Mutating a nanobody against the sulfur carrier protein ThiS

The target was ThiS from the Bacteroidota/Chlorobiota group, a small sulfur carrier in thiamine biosynthesis. The site spanned a strand near its C-terminus, an N-terminal hairpin, and the end of a helix with the following loop.

Target sequence: MKVRVNSEKYELNDGDRVIALLKRLDLEGKKGFAVAVNAEVVPRSRWSDFLLHEEDEIIIISAAQGG

Starting nanobody: QVQLVESGGGLVQAGDSLRLSCAASGRTSIIQAVAWFRQAPGKEREFVAAIRWKDGSTYYADSVRGRFTISKDNAKNTVNLRMNSLKSEDTAIYYCAASIVLISGPLPNENDYDYWGQGTQVTVSS

The predicted pose of the binder on its target:
């Protein structure tokens, strides 16, 4: 299935959850960032069970400081 | 995965210019920003310059502003650091780093960079 990560197309396996995406990006151990899927924040406690679908819009953004 | 390989380091005299290149490969479409950091022996790694991928905005440490220029070459997926008027205090290992997360504002925090090159040595003799 194809999703968008920070506006760029990214191919995942059908049935992948947020945690699978983060593992592929080597972000699983990283701290201080947030994930949103279709404009809804997905908290870290839900990454392992949050199912991704075709055409999902995923935003990964630093949460450390604002401008 | 994103892989970064630096090149262009070497030994030069004070006042000389040098151009570093950072070649990106792999899933480069997800890169959000690229930065150069440097580490002198016995010192902590410090920010040098960064470029935001989408809009080309550039950011510089005060110690290099006006002497160094960061740019990207879209055709080659490379980021370059042109270093003019080199000084002995510029001696360091220079690292290229890429962020794949969105970063608001200036880009100096090394913890925001997810992929790192092995570094290239720059030595400036006086």

Residues are numbered sequentially along each chain, not by an antibody scheme. All structures were modelled, and every statement about binding is a prediction drawn from them rather than a measurement.

The starting nanobody bound mainly through its CDR3 loop in the model, with smaller contributions from CDR1 and the framework. Each variant was made from, and compared with, the best design up to that point, called the reference. Mutations always refer to the binder.

1. The first variant was Ile100Thr + Ser104Ile, both in CDR3. Ile100 had rested against target Leu25 and Leu27, its backbone hydrogen-bonded to Asn6, while Ser104 grazed target Ile61. With these mutations, predicted affinity fell sharply. No reliable pose emerged. A hydroxyl may suit the leucine patch poorly, although the change at 104 could also have been responsible.

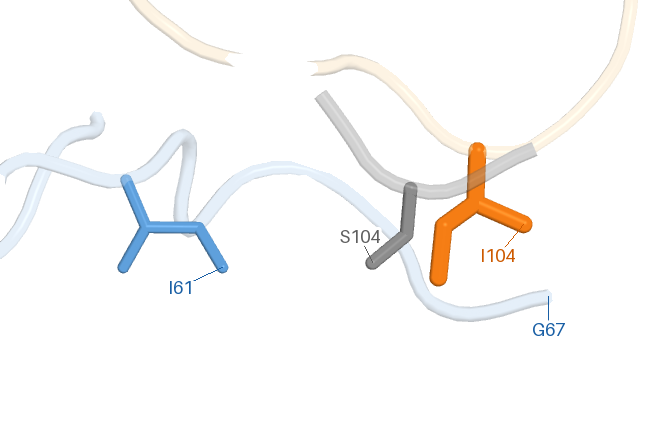
Ser104Ile laid onto the earlier design's pose near target Ile61 and Gly67, with the old side chain gray, the new one orange and target residues blue. In every panel, a dashed line is a polar contact in that particular model; the text goes by what most predictions agree on, which may be fewer bonds.

2. Ile100Val + Asp112Phe shortened the side chain on the leucine patch and replaced a CDR3 aspartate that hydrogen-bonded to target Ser62. This variant was expected to bind far less tightly than the reference. It could not be placed with confidence. Valine preserves hydrophobic character, whereas a phenyl ring cannot replace the aspartate's hydrogen bond, making Asp112Phe the likelier cause.

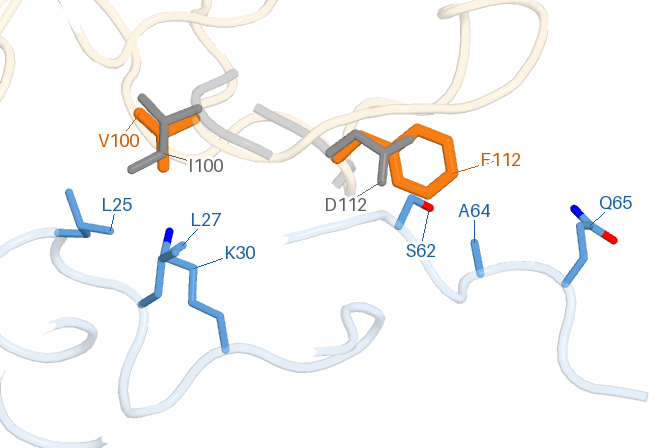
Ile100Val + Asp112Phe with target Leu25, Leu27, Lys30 and Ser62.

3. Val101Thr + Asp112Pro altered the Ser62 partner along with a CDR3 valine nestled among target Leu27, Lys30, Ile60 and Ile61. Predicted binding dropped, and the pose was uncertain. Threonine brings polarity into largely nonpolar surroundings, while proline removes the carboxylate and constrains the backbone. Either could have been costly.

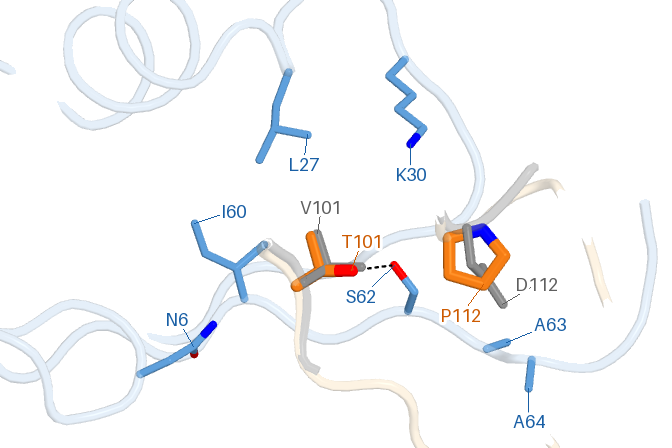
Val101Thr + Asp112Pro with target Leu27, Lys30, Ile60 and Ser62.

4. In Arg27Gly + Asn111Val, the CDR1 arginine had lain against target Tyr10, and the backbone of the CDR3 asparagine had hydrogen-bonded to target Lys30. Computed affinity fell, with no dependable pose. Glycine leaves nothing to cover the tyrosine ring, and branched valine may have disfavored the local loop shape.

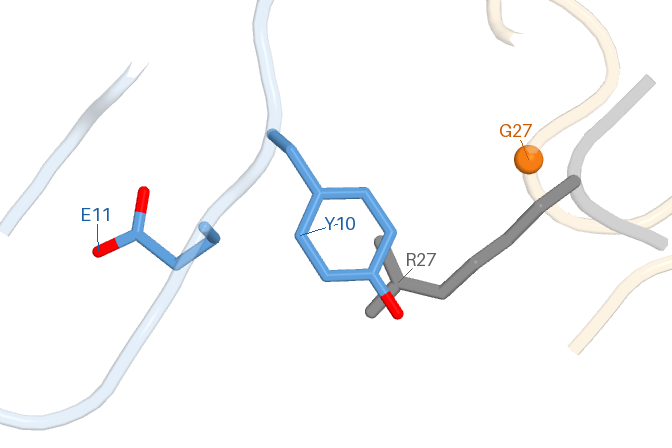
Arg27Gly with target Tyr10 and Glu11.

5. Ile30Gly + Tyr115Ser trimmed two large side chains. Ile30, in CDR1, had brushed target Tyr10 and Leu25; Tyr115, in CDR3, had hydrogen-bonded to target Asp26 and the Leu25 backbone. The pair was predicted to be unfavorable for binding. The model settled on no clear arrangement, perhaps because neither small replacement could reach the target.

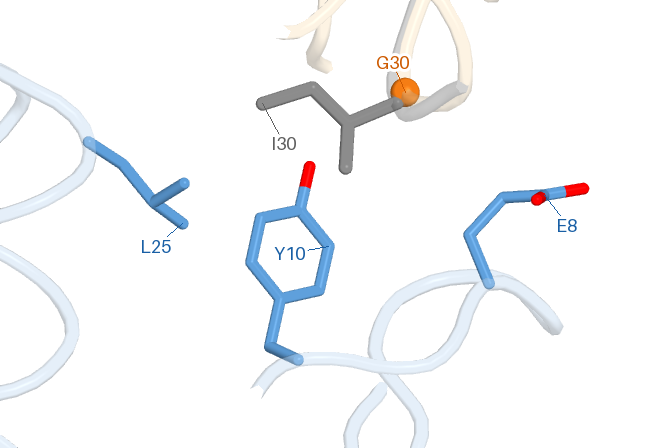
Ile30Gly with target Glu8, Tyr10 and Leu25.

6. Ser104Asp + Asp114Tyr changed the serine beside target Ile61 and a CDR3 aspartate that leaned on target Lys30 and formed a salt bridge with it. Predicted affinity held about steady, and the reference was retained. Asp104 made no lasting contact, while Tyr114 lay against target Leu27 and Lys30. Binder Val101 and Asn111 lost their Lys30 contacts. Packing by the ring may have offset the missing salt bridge.

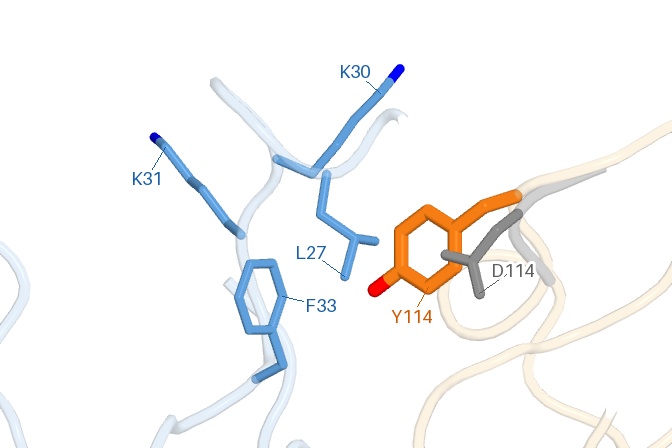
Asp114Tyr with target Leu27, Lys30, Lys31 and Phe33.

7. Leu102Asn + Asp114Ile replaced the same aspartate and a central CDR3 leucine. Leu102 had touched target Asn6 and Ile61 and formed backbone-to-backbone hydrogen bonds with Ile60 and Ser62. This variant was expected to bind much more weakly, and it gave no trustworthy pose. Since the salt bridge had appeared replaceable, suspicion fell on the polar asparagine beside Ile61, though isoleucine might also fit poorly at 114.

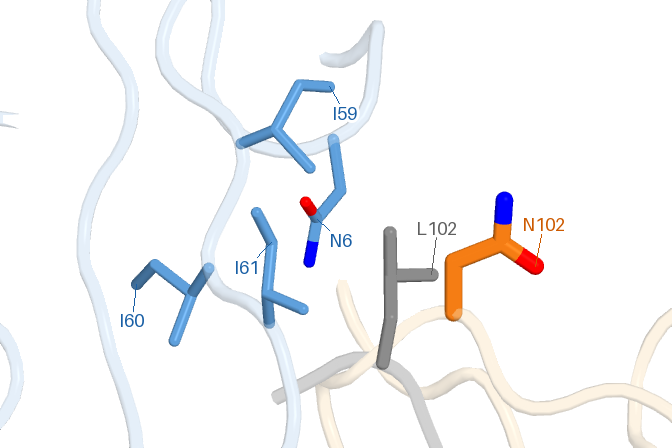
Leu102Asn with target Asn6, Ile59, Ile60 and Ile61.

8. Ser104Pro + Tyr115His changed the serine that skimmed target Ile61 and the tyrosine bonded to target Leu25 and Asp26. Predicted binding rose, and this variant became the reference. Pro104 now sat against Ile61, whereas His115 only brushed the tyrosine's former partners. Proline's nonpolar ring suits an isoleucine and may have stiffened the loop, but the two mutations' contributions were not separated.

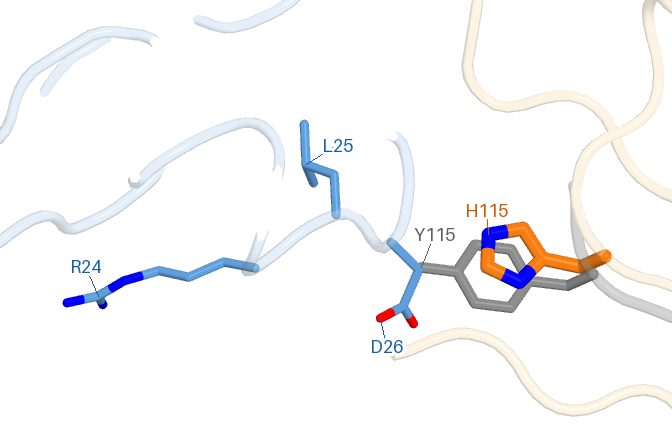
Tyr115His with target Arg24, Leu25 and Asp26.

9. Ser29Gly + Val101Thr altered a CDR1 serine lightly touching target Glu8 and the valine among target Leu27, Lys30, Ile60 and Ile61. Computed affinity fell steeply. Gly29 still grazed Glu8. Thr101 kept the leucine and isoleucine contacts and hydrogen-bonded to Ser62, but left Lys30. Binder Asn111 lost its bond to that lysine, and Asp114 traded packing against it for a backbone hydrogen bond. As in variant 3, partly burying a hydroxyl may have been costly.

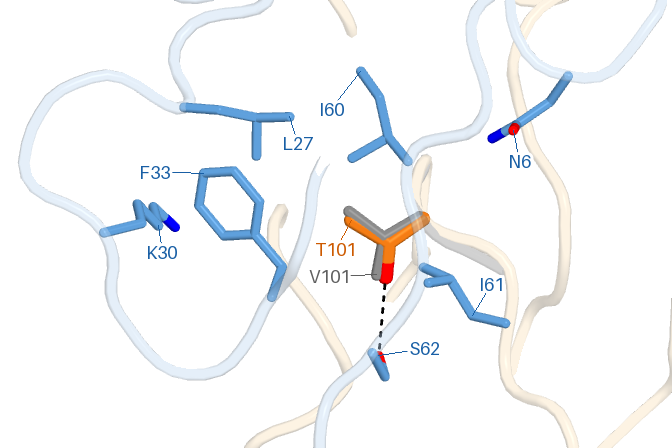
Val101Thr with target Leu27, Lys30, Phe33, Ile60, Ile61 and Ser62.

10. Leu102Met + His115Tyr replaced the leucine paired with the target strand and restored tyrosine where histidine had brushed target Leu25 and Asp26. The combination was unfavorable for predicted binding. Met102 kept all the leucine's contacts, and Tyr115 hydrogen-bonded to the Leu25 backbone, so the contacts did not explain the decline. Methionine's greater flexibility was one possible cost.

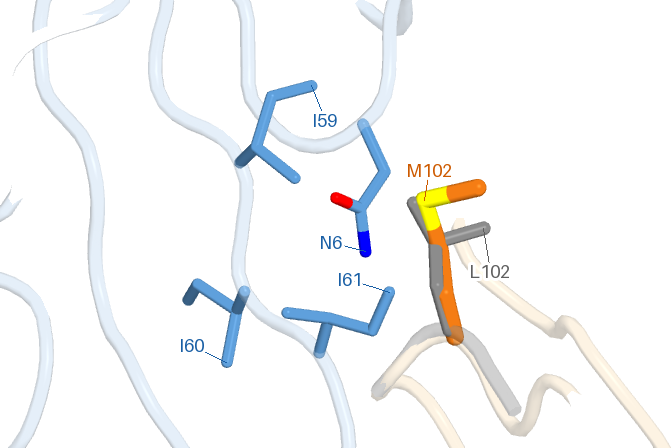
Leu102Met with target Asn6, Ile59, Ile60 and Ile61.

11. Asp55Ser + Asp114His removed two negative charges. Asp55, in CDR2, had no persistent target contact; Asp114 lay against target Leu27 and Lys30 and was salt-bridged to the latter. Predicted affinity rose, and both mutations were carried forward. Ser55 remained out of contact, and His114 touched both partners without the salt bridge. Binder Val101 shifted from Lys30 to Ser62, and Asn111 lost its Lys30 bond. As with Tyr114, a ring seemed to suit the leucine and the lysine's hydrocarbon stem, though Ser55 may have helped indirectly.

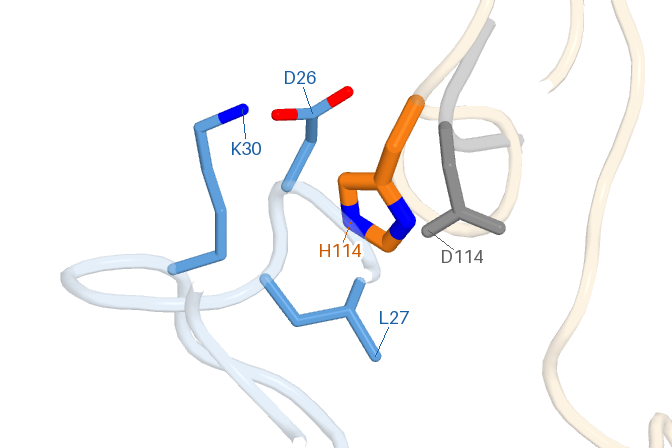
Asp114His with target Asp26, Leu27 and Lys30.

12. Ser29Ile + Leu102Met changed the serine at the edge of target Glu8 and the leucine against target Asn6 and Ile61. The variant was expected to bind less tightly than the reference. Yet Ile29 pressed against Glu8, and Met102 added target Ile59 while keeping the backbone bonds. Methionine had now accompanied two declines, suggesting that leucine's shape fitted better, although a nonpolar group beside glutamate could also have hurt.

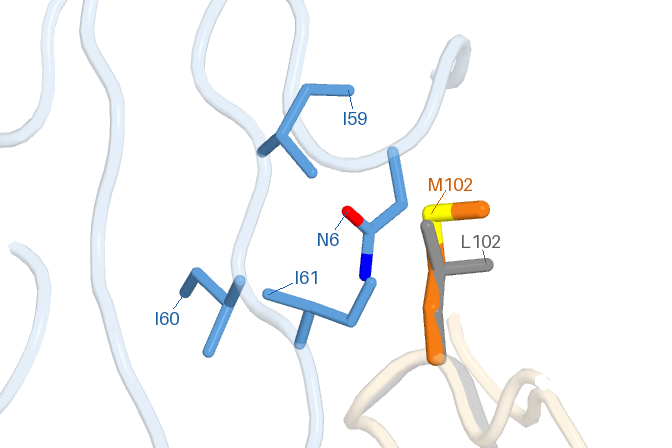
Leu102Met with target Asn6, Ile59, Ile60 and Ile61.

13. Ile100Val + Pro108Ser shortened the isoleucine on target Leu25 and Leu27 and replaced a CDR3 proline that had no stable target contact. Modelled binding rose, making this the new reference. Val100 kept Leu27 and the backbone bond to Asn6 but lost Leu25, and Ser108 made no lasting contact. These contacts did not account for the gain; the loop may have settled more comfortably. Valine's acceptance here further implicated Asp112Phe in variant 2.

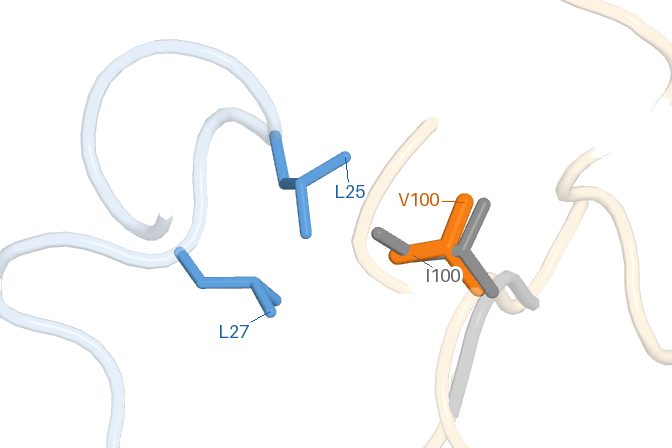
Ile100Val with target Leu25 and Leu27.

14. Ile30His + Asp112Tyr replaced the isoleucine now resting on target Tyr10 and the aspartate bonded to target Ser62. Predicted affinity fell sharply. His30 touched both Glu8 and Tyr10, and binder Leu102 gained a backbone hydrogen bond to Ser62, but Tyr112 merely leaned on that serine. The added contacts apparently could not compensate for losing the aspartate's bond, or for a more polar residue at 30.

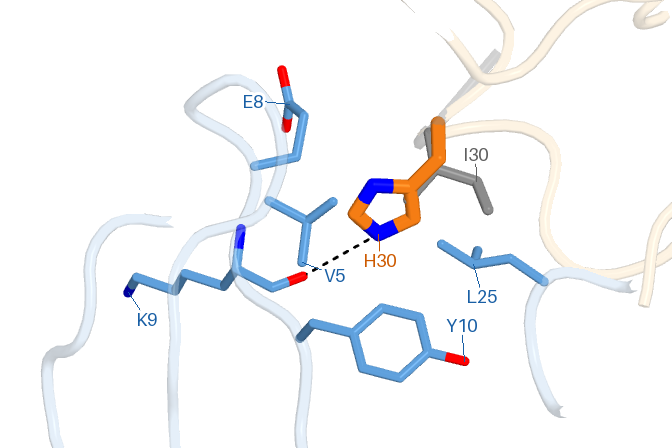
Ile30His with target Val5, Glu8, Tyr10 and Leu25.

15. Ser29Leu + Gln32Trp enlarged two CDR1 residues that lightly touched target Glu8 and Asn6, respectively. The pair was predicted to be strongly unfavorable for binding. Leu29 made no steady contact, while Trp32 lay against Asn6. Binder Ile30 reached target Val5 and His114 gained a backbone bond to Lys30, but Arg27 lost Tyr10, Val100 lost its Asn6 bond, and Val101 lost Phe33. The bulky indole may have pushed the binder out of position.

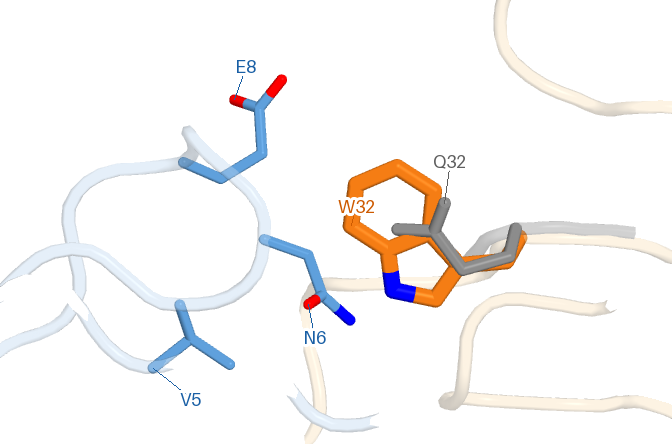
Gln32Trp with target Val5, Asn6 and Glu8.

16. Pro104Tyr + Asp112Asn replaced the proline against target Ile61 and the aspartate bonded to target Ser62. This variant was expected to bind far less tightly than the reference. Tyr104 kept the Ile61 contact and formed a backbone bond to Ser62, but Asn112 only skimmed Gly32 and Ser62, and binder Val101 lost its Ser62 contact. The neutral amide seemed a poor substitute for a carboxylate, and the loop may also have missed proline's rigidity.

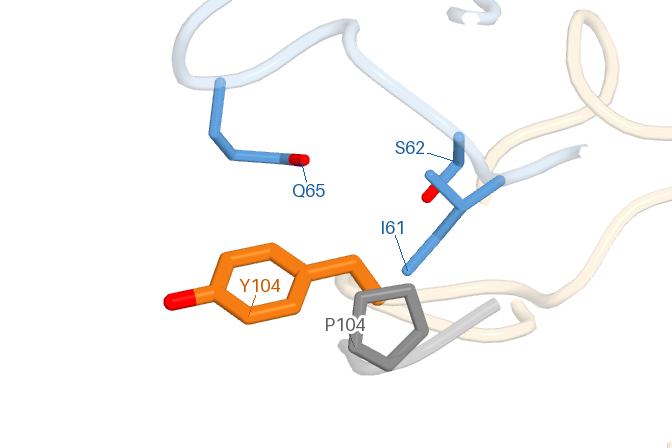
Pro104Tyr with target Ile61, Ser62 and Gln65.

The best design was variant 13, carrying Asp55Ser + Ile100Val + Ser104Pro + Pro108Ser + Asp114His + Tyr115His. It had a confidently modelled interface and was predicted to bind far better than the starting nanobody.

Final nanobody: QVQLVESGGGLVQAGDSLRLSCAASGRTSIIQAVAWFRQAPGKEREFVAAIRWKSGSTYYADSVRGRFTISKDNAKNTVNLRMNSLKSEDTAIYYCAASVVLIPGPLSNENDYHHWGQGTQVTVSS

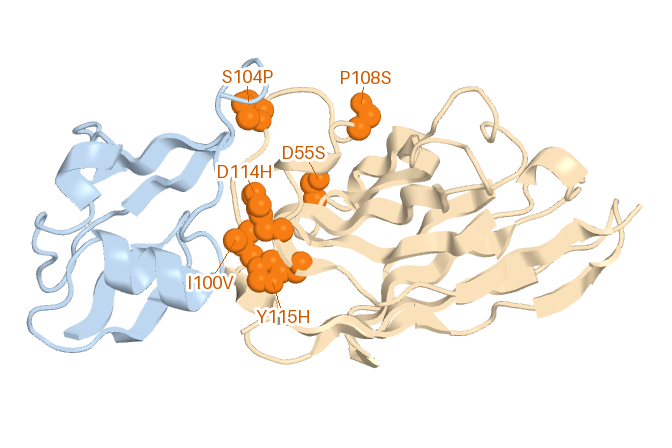
The whole final complex, with the target pale blue, the binder pale orange and side chains differing from the start as orange spheres.

The predictions favored a compact, nonpolar CDR3 core: valine at 100 against target Leu27, valine at 101 among Leu27, Phe33, Ile60 and Ile61, and leucine at 102 and proline at 104 against Ile61. Backbone hydrogen bonds secured this core, from binder 100 to target Asn6 and from 102 to Ile60 and Ser62.

Around it, the models favored aspartate at 112 bonded to target Ser62, a ring such as histidine at 114 over Leu27 and Lys30, and histidine at 115, which in the final model bonded to the Leu25 backbone and touched Asp26. Binder Arg27 and Ile30 covered target Tyr10, and Lys54 formed a salt bridge with Glu8.

Because mutations came in pairs, individual preferences remain inferences. The predictions argued against polar side chains at binder positions 100 to 102, methionine at 102, replacing Asp112, stripping away the side chains that cover target Tyr10, and adding bulk at 29 and 32.